The target is a thioredoxin from Candidatus Borkfalkia, a member of a family of small redox proteins, and the binder is a nanobody.

Target sequence: MVREMNTDDFRAALKEGKTLVADFWAAWCGPCRMLGPVLDALSEDYGEKADFVKVNVDDNPDIAEEYGIMSIPCVMVFKNGELSGKNVGFVPKETMREFIDKNI

Starting nanobody: EVQLVESGGGLVQPGGSLRLSCAASGYISDDYRVGWYRQAPGKGREFVAAIFGNGTIYYADSVKGRFTISRDNSKNTVYLQMNSLRAEDTAVYYCAAARAYSPKYDYWGQGTQVTVSS

Here is the predicted structure of the unmutated complex.
């Protein structure tokens, strides 16, 4: 399950040293809407290994600048609170799985 | 460089209609999207609708079926036709322009007030 976070929740989770798969998206982003179901499906496979979250960049306008997000969709993987990798653009489920596995 | 100016706001009764305009002072290239946002007092900015250079359109769920975004390139103007207005639509409406898929807007208008009250 992919949990929606605001900026405060997101920063708190990283400060606590969590491992996150974070989906940065917006309602006007067609490819983001295609990636959502991919991440929902993948989230069922990871259990305690990673928390799957999404952050709406329209609702959280400063987050994109803070993390250097130039284009969405953007998936960032944080390992123990530290950025481990990012993927910009839509990719199919198994490509996304490989990306996540490489970075957790 | 480019300035965006909103107009068409005002006071309207519930169920009524308004048409907002977002006029650009210069050319906005086809790789930009133009969006409408709204902000009620004490609340965060809310996405309403966007139109891309290629004509692709998206709406927030709260306005889908009631609002229509369109563009007249001959006038460098984007419109928001708002029908079936409700008290919850009361807000300052802003237009903004950004490169497609960029979360950062390059240009914002100063806003136009829409008040829906009986």
């Amino acid at each position: 399950m992919v949990r929606e976070m605001n900026t405060d929740d997101f920063r708190a989770a990283l400060k606590e040293g969590k491992t996150l798969v974070a989906d940065f998206w917006a309602a006007w982003c067609g490819p983001c809407r295609m990636l959502g179901p991919v991440l929902d499906a993948l989230s069922e496979d990871y259990g305690e290994k990673a928390d799957f979250v999404k952050v709406n960049v329209d609702d959280n306008p400063d987050i994109a600048e803070e993390y250097g997000i130039m284009s969405i969709p953007c998936v960032m993987v944080f390992k123990n609170g530290e950025l481990s990798g990012k993927n910009v653009g839509f990719v199919p489920k198994e490509t996304m799985r490989e990306f996540i596995d490489k970075n957790i | 460089e480019v300035q965006l100016v909103e107009s068409g706001g005002g006071l309207v009764q519930p169920g009524g209609s308004l048409r907002l305009s977002c006029a650009a002072s210069g050319y906005i290239s086809d790789d930009y999207r133009v969006g409408w946002y709204r902000q009620a007092p004490g609340k965060g900015r809310e996405f309403v609708a966007a139109i891309f250079g290629n004509g692709t359109i998206y709406y927030a769920d709260s306005v889908k079926g009631r609002f229509t975004i369109s563009r007249d390139n001959s006038k460098n103007t984007v419109y928001l036709q708002m029908n079936s207005l409700r008290a919850e639509d009361t807000a300052v409406y802003y237009c903004a322009a950004a490169r497609a898929y960029s979360p950062k807007y390059d240009y914002w208008g100063q806003g136009t007030q829409v008040t829906v009250s009986s």

The site on the target takes in loop residues Ala27 to Cys29, Val57, Asp58 and Ile69 to Ile72, plus helix residues Gly30, Pro31 and Arg33. Numbering runs sequentially along each chain, without an antibody scheme. All structures and outcomes here come from computer modelling rather than measurement. Each round edits the best design so far and is compared with it.

## Round 1

Binder Arg33 in CDR1 packs on target Trp28. Binder Tyr101 in CDR3 rests on target Cys29 and Pro31, with a backbone hydrogen bond to target Ile72. Is the R33S, Y101I variant better, worse or tied?

Prediction: Far worse. No reliable pose emerges, so either edit could be responsible.

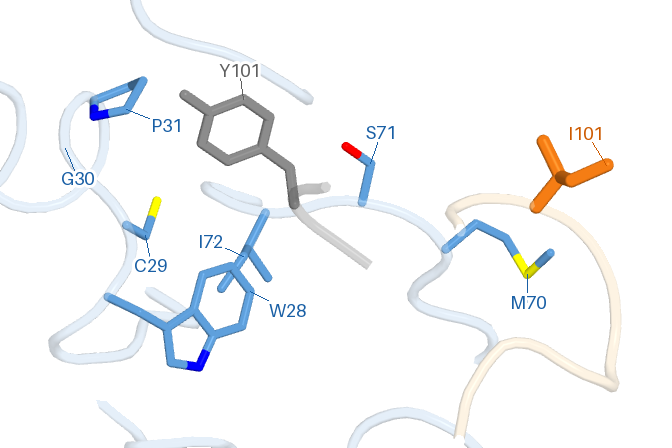
Y101I laid onto the earlier pose near target Trp28, Cys29 and Pro31, with the old side chain gray, the new one orange and target residues blue. These views use one predicted model apiece and draw its polar contacts as dashes; some don't hold up in repeat predictions, and the text doesn't count them.

## Round 2

Binder Arg33 and CDR2 residue Phe52 both lie against target Trp28. Are R33Y and F52I together harmful or helpful?

Prediction: Very harmful. The model cannot place this binder with confidence. Reshaping both neighbours of the tryptophan may spoil the fit around it.

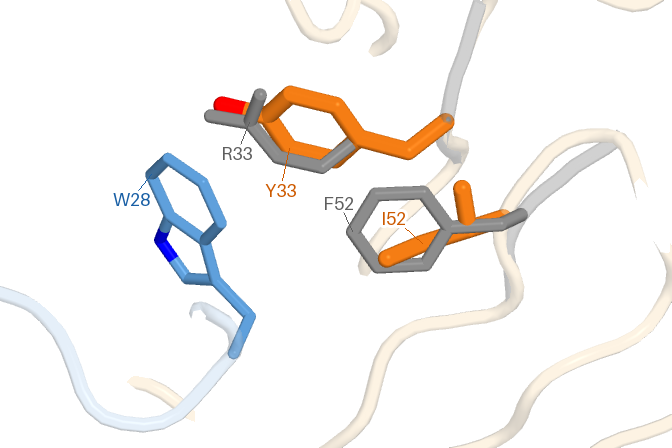
R33Y and F52I laid onto the earlier pose beside target Trp28.

## Round 3

Binder Tyr101 covers target Cys29 and Pro31, while Tyr105 in CDR3 only grazes target Trp28 and Asp58. How do Y101H and Y105F alter recognition?

Prediction: Recognition worsens. The pose is too uncertain for contacts to explain why.

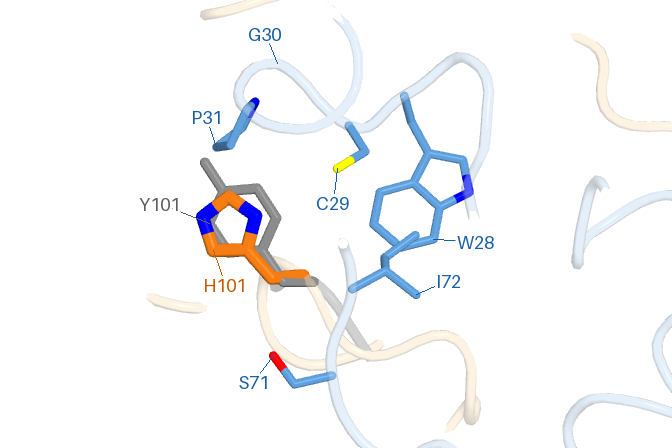
Y101H near target Trp28, Cys29, Pro31 and Ile72.

## Round 4

Binder Pro103 in CDR3 nestles against target Val57, Ala64, Ile69 and Met70. Does P103K compromise recognition?

Prediction: Yes, severely. No dependable pose is found. This patch is hydrophobic, and burying a charged lysine there is probably costly.

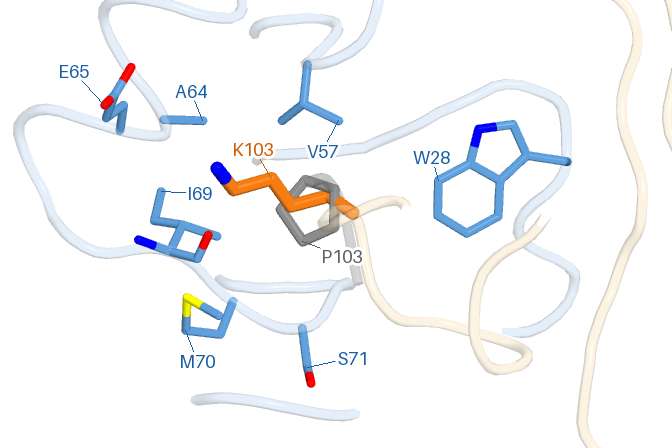
P103K among target Val57, Ala64, Ile69 and Met70.

## Round 5

Binder Tyr101 lies on target Cys29 and Pro31 and bonds to the backbone of target Ile72. Does Y101L come out better, worse or level?

Prediction: Better. Leucine keeps those contacts and also reaches target Trp28. Its flexible, nonpolar side chain seems to fit this corner better than a flat ring. Y101L is carried forward.

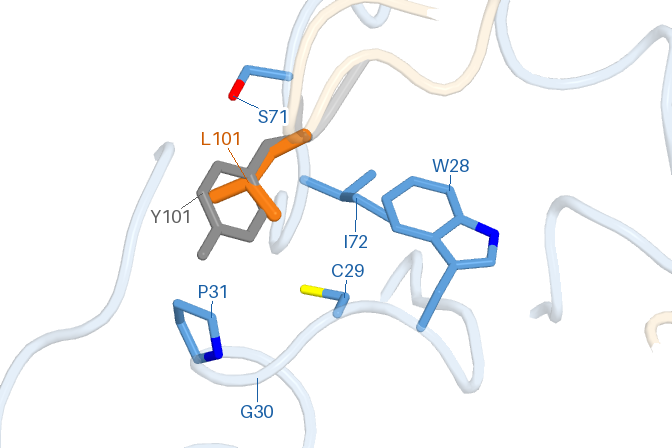
Y101L beside target Trp28, Cys29, Pro31 and Ile72.

## Round 6

Binder Leu101 now touches target Trp28, Cys29 and Pro31, and binder Tyr105 brushes target Trp28 and Asp58. Do L101Y and Y105M harm or help the complex?

Prediction: They harm it. The restored tyrosine misses target Trp28, and binder Met105 makes no lasting contact. Undoing round 5 probably accounts for at least part of the loss.

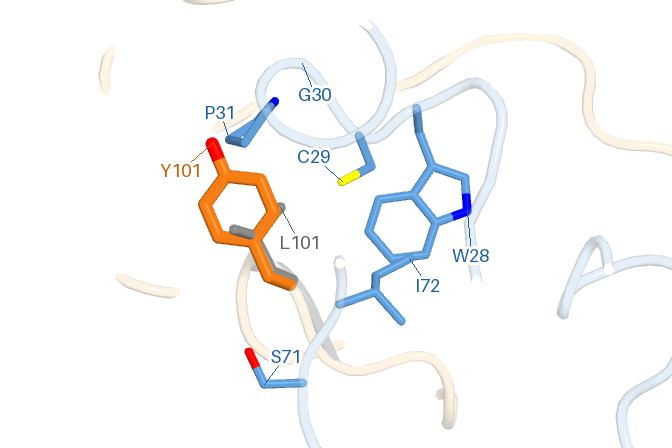
L101Y beside target Trp28, Cys29, Pro31 and Ile72.

## Round 7

Binder Ile57 in CDR2 has no stable contact with the target, whereas Leu101 packs on target Trp28, Cys29 and Pro31. What do I57A and L101N do to recognition?

Prediction: Recognition worsens. Binder Ala57 also stays clear of the target. Asn101 keeps the backbone bond to target Ile72 but loses the packing, suggesting that a polar amide suits this nonpolar surface poorly.

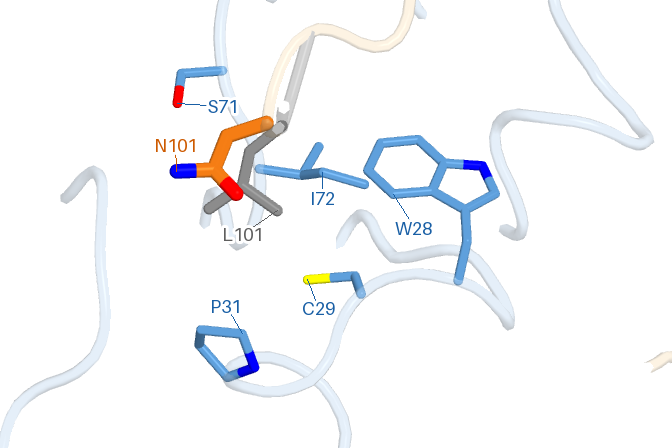
L101N near target Trp28, Cys29, Pro31 and Ile72.

## Round 8

In CDR3, Ser102 skims target Trp28 and Met70, and Pro103 sits on target Val57, Ala64, Ile69 and Met70. Do S102Y and P103V compromise recognition?

Prediction: No, recognition improves. Binder Tyr102 packs on target Ser71. Binder Val103 meets target Val57, Met70 and Ile72 and forms a backbone hydrogen bond with that methionine. Unlike proline, valine has a backbone NH to donate, which may contribute. Both edits are kept.

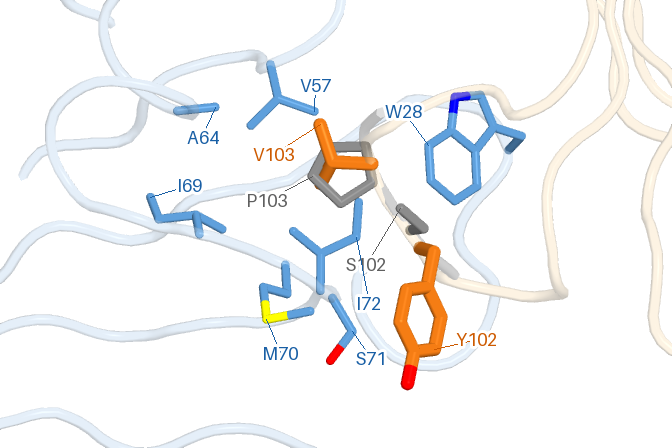
P103V and S102Y near target Val57, Met70, Ser71 and Ile72.

## Round 9

Binder Tyr58 in CDR2 leans on target Trp28 and Arg33, and binder Tyr102 on target Ser71. Is the Y58V, Y102G variant better, worse or tied?

Prediction: Far worse. Binder Val58 retains only target Trp28, and Gly102 hardly touches the target. Binder Tyr37 loses its hydrogen bond and packing with target Asp58, and Leu101 leaves target Trp28. Binder Val103 gains target Ile69 and Ser71, and Tyr105 hydrogen-bonds to target Trp28, but this apparently cannot make up for removing both rings.

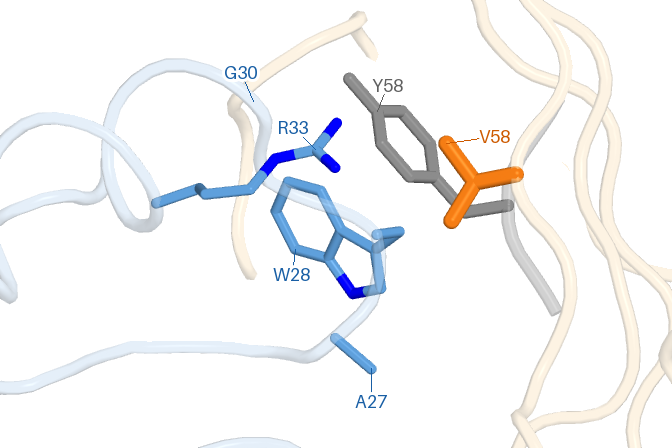
Y58V near target Trp28, Gly30 and Arg33.

## Round 10

Binder Leu101 packs on target Trp28, Cys29 and Pro31, with its backbone bonded to target Ile72. Is L101V harmful or helpful?

Prediction: Very harmful. Valine makes only glancing contacts, and the backbone bond disappears. Being nonpolar is not enough: a shorter side chain that branches next to the backbone probably cannot reach the same surface.

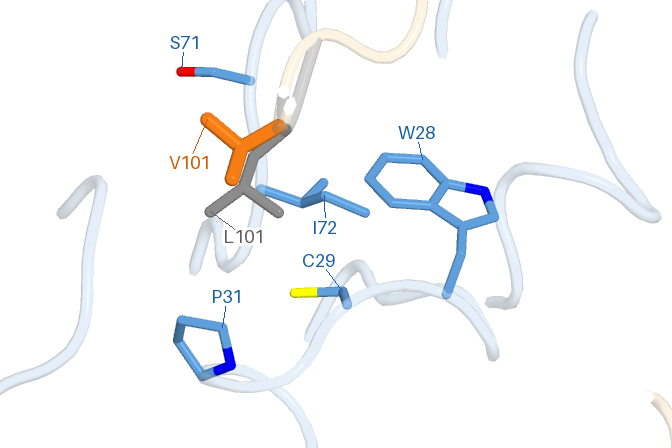
L101V near target Trp28, Cys29, Pro31 and Ile72.

## Round 11

Binder Phe52 lies on target Trp28, and binder Val103 on target Val57, Met70 and Ile72. How do F52V and V103I change recognition?

Prediction: Recognition worsens. Binder Ile103 keeps valine's contacts and adds target Ile69, but binder Val52 scarcely reaches target Trp28, and Leu101 loses it. Thinner packing around the tryptophan is the likelier cause, though neither edit is tested alone.

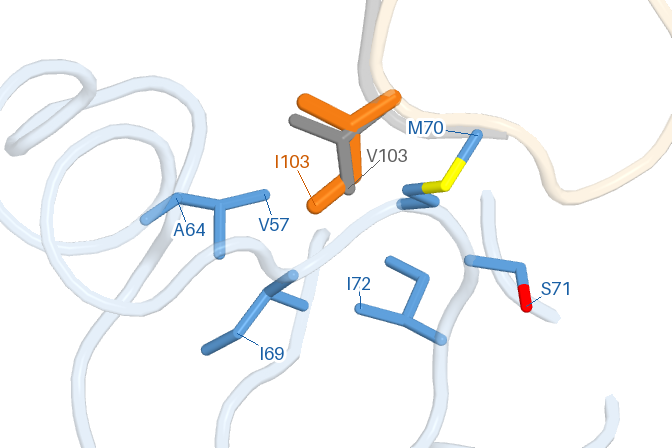
V103I among target Val57, Ile69, Met70 and Ile72.

## Round 12

Binder Leu101 covers target Trp28, Cys29 and Pro31, and binder Tyr102 meets target Ser71. Do L101N and Y102S compromise recognition?

Prediction: Yes, badly. Both new residues only skim the target, and the backbone bond to target Ile72 is gone. Small polar side chains here seem to leave CDR3 poorly seated.

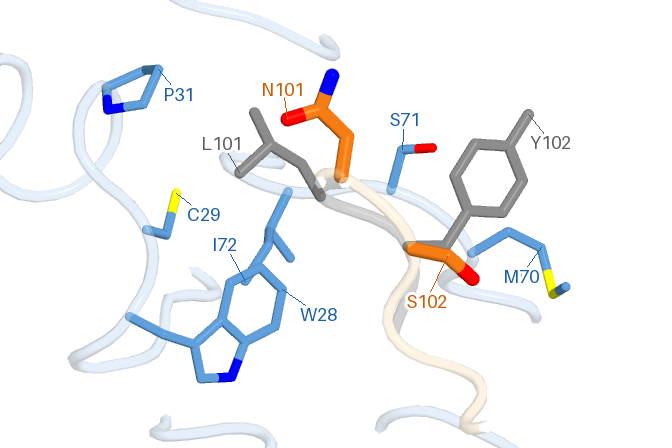
L101N and Y102S near target Trp28, Pro31, Ser71 and Ile72.

## Round 13

Binder Tyr105 makes only faint contact with target Trp28. Does Y105F, which removes just its hydroxyl, come out better, worse or level?

Prediction: Worse. Phenylalanine has no persistent contact, and binder Val103 loses its packing on target Ile72. The hydroxyl may help position the loop, although the contacts do not show how.

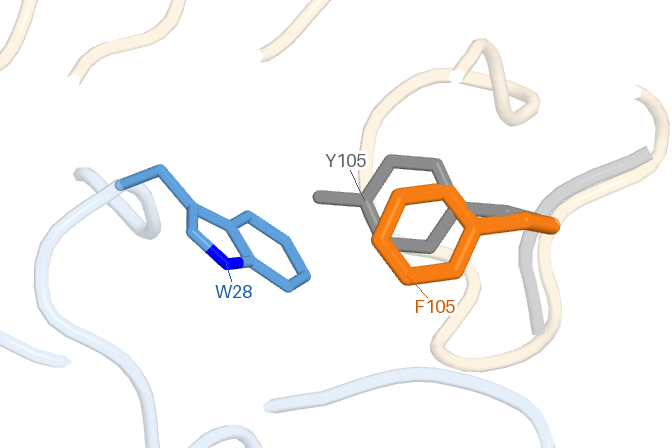
Y105F near target Trp28.

## Round 14

Binder Val103 packs on target Val57, Met70 and Ile72 and bonds to the methionine's backbone. Does V103P harm or help the complex?

Prediction: It harms it greatly. Proline regains target Ala64 and Ile69 but gives up target Ile72 and the hydrogen bond. This single reversal shows that valine matters in the round 8 design, plausibly through its backbone NH.

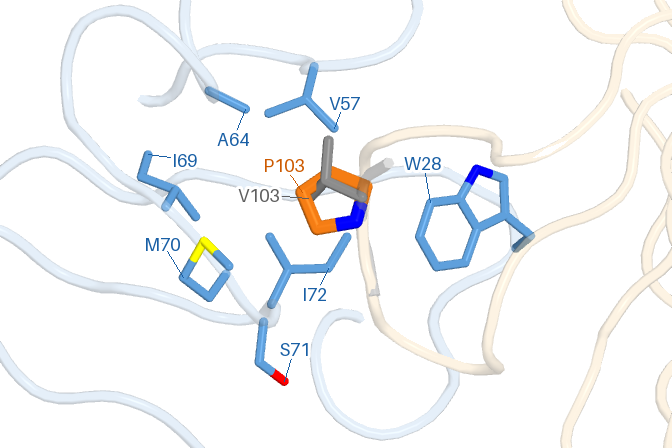
V103P among target Val57, Ala64, Ile69, Met70 and Ile72.

## Round 15

In CDR3, Tyr102 rests on target Ser71 and Lys104 just brushes target Met70. How do Y102L and K104Y affect recognition?

Prediction: Recognition worsens. Binder Leu102 still meets target Ser71, and Tyr104 now packs on target Met70, so the contacts leave the decline unexplained.

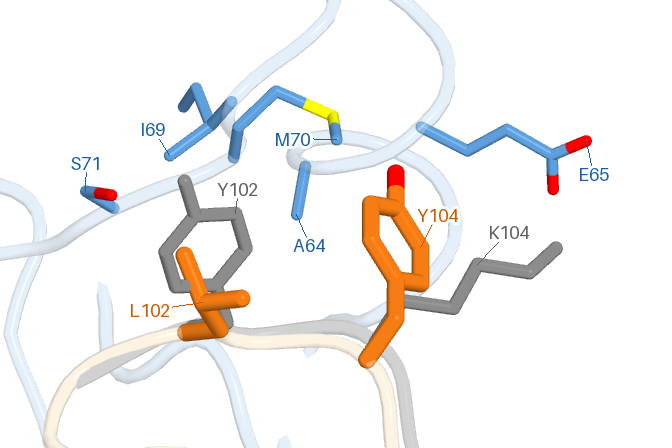
Y102L and K104Y near target Met70 and Ser71.

## Round 16

Binder Tyr58 touches target Trp28 and Arg33, and binder Val103 touches target Val57, Met70 and Ile72. Do Y58N and V103L compromise recognition?

Prediction: Yes. Binder Asn58 packs on target Trp28 and hydrogen-bonds to its backbone, but loses target Arg33, which now has the like charge of binder Lys64 nearby. Binder Leu103 keeps the backbone bond while trading packing on target Met70 for Trp28 and Ile69. Either rearrangement could be the cost.

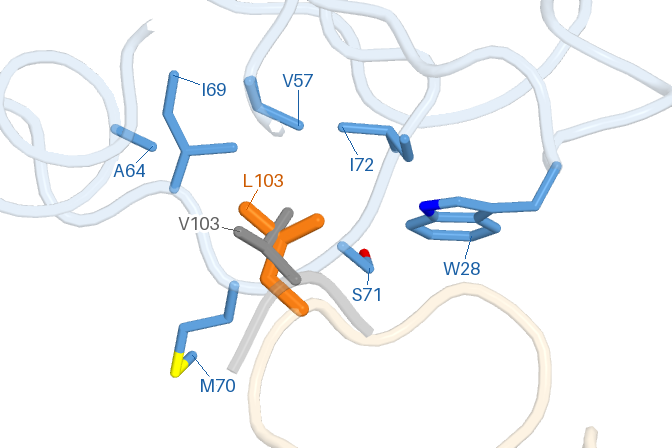
V103L among target Trp28, Val57, Ile69, Met70 and Ile72.

## Round 17

Binder Tyr58 rests on target Trp28 and Arg33, while Val103 bonds to the backbone of target Met70. Is the Y58L, V103P variant better, worse or tied?

Prediction: Far worse. Binder Leu58 keeps both contacts, and the backbone of binder Tyr59 gains a hydrogen bond to target Arg33. However, Pro103 lacks valine's bond, Leu101 leaves target Cys29 and Pro31, and Tyr102 leaves target Ser71. Given round 14, proline is the likely cause.

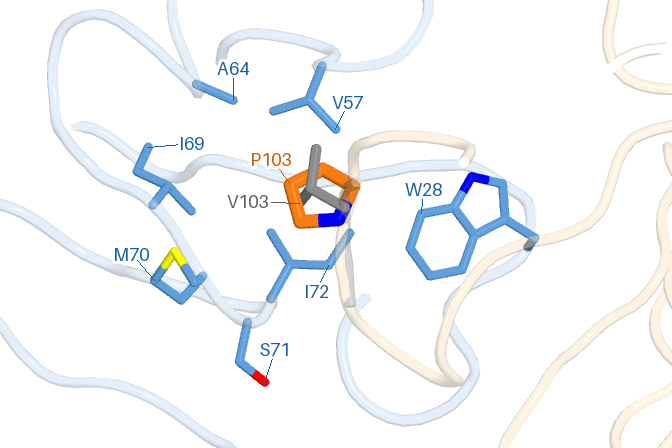
V103P near target Val57, Ala64, Ile69 and Met70.

## Round 18

In CDR2, Phe52 packs on target Trp28, and Tyr58 on target Trp28 and Arg33. Are F52Y and Y58F together harmful or helpful?

Prediction: Helpful. Binder Tyr52 keeps its packing and hydrogen-bonds to the backbone of target Trp28, while Phe58 covers target Trp28, Gly30 and Arg33. The pair preserves both rings and seems to move a hydroxyl to where it has a partner, though neither edit earns credit alone. Both are carried forward.

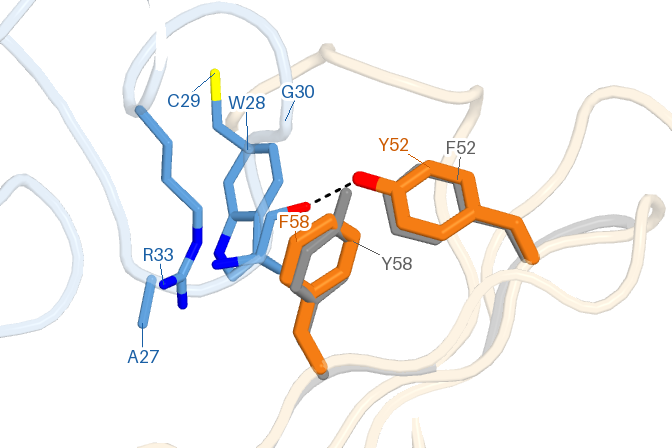
Y58F and F52Y around target Trp28, Gly30 and Arg33.

## Round 19

Binder Arg33 lies against target Trp28. Binder Leu101 now packs on target Cys29 and Pro31 and still bonds to target Ile72. How do R33N and L101I alter recognition?

Prediction: Recognition worsens sharply, and no trustworthy pose remains. Asparagine lacks arginine's reach, and isoleucine branches early like the valine of round 10, so either may be at fault.

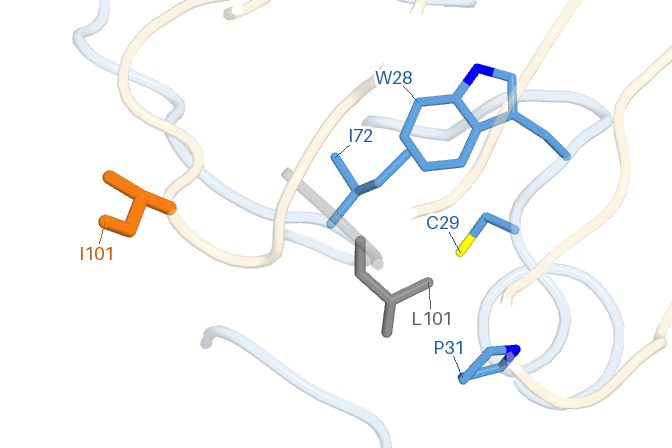
L101I laid onto the earlier pose near target Trp28, Cys29, Pro31 and Ile72.

## What the target wants

The best design overall comes from round 18 and carries F52Y, Y58F, Y101L, S102Y and P103V. It is predicted to be far better than the start, with a confidently modelled interface.

Final nanobody: EVQLVESGGGLVQPGGSLRLSCAASGYISDDYRVGWYRQAPGKGREFVAAIYGNGTIFYADSVKGRFTISRDNSKNTVYLQMNSLRAEDTAVYYCAAARALYVKYDYWGQGTQVTVSS

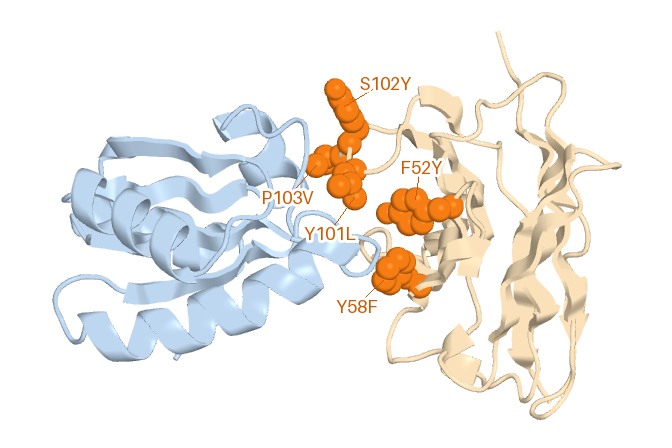
The whole final complex, with the target pale blue, the binder pale orange and side chains that differ from the start as orange spheres.

The predictions favor surrounding target Trp28 with large side chains: binder Arg33, Tyr52 and Phe58, plus framework residues Tyr37 and Phe47, which also meet target Asp58. Every variant that removes a ring at binder position 52 or 58, or replaces binder Arg33, fares worse, though always alongside another edit.

In CDR3, they favor leucine at 101 over target Cys29 and Pro31, and valine at 103 against target Val57, Met70 and Ile72, with backbone hydrogen bonds to target Ile72 and Met70 respectively. Tyrosine is preferred at 105 and, less certainly, at 102. The modelled results argue against polar or early-branching side chains at 101, and against proline or lysine at 103.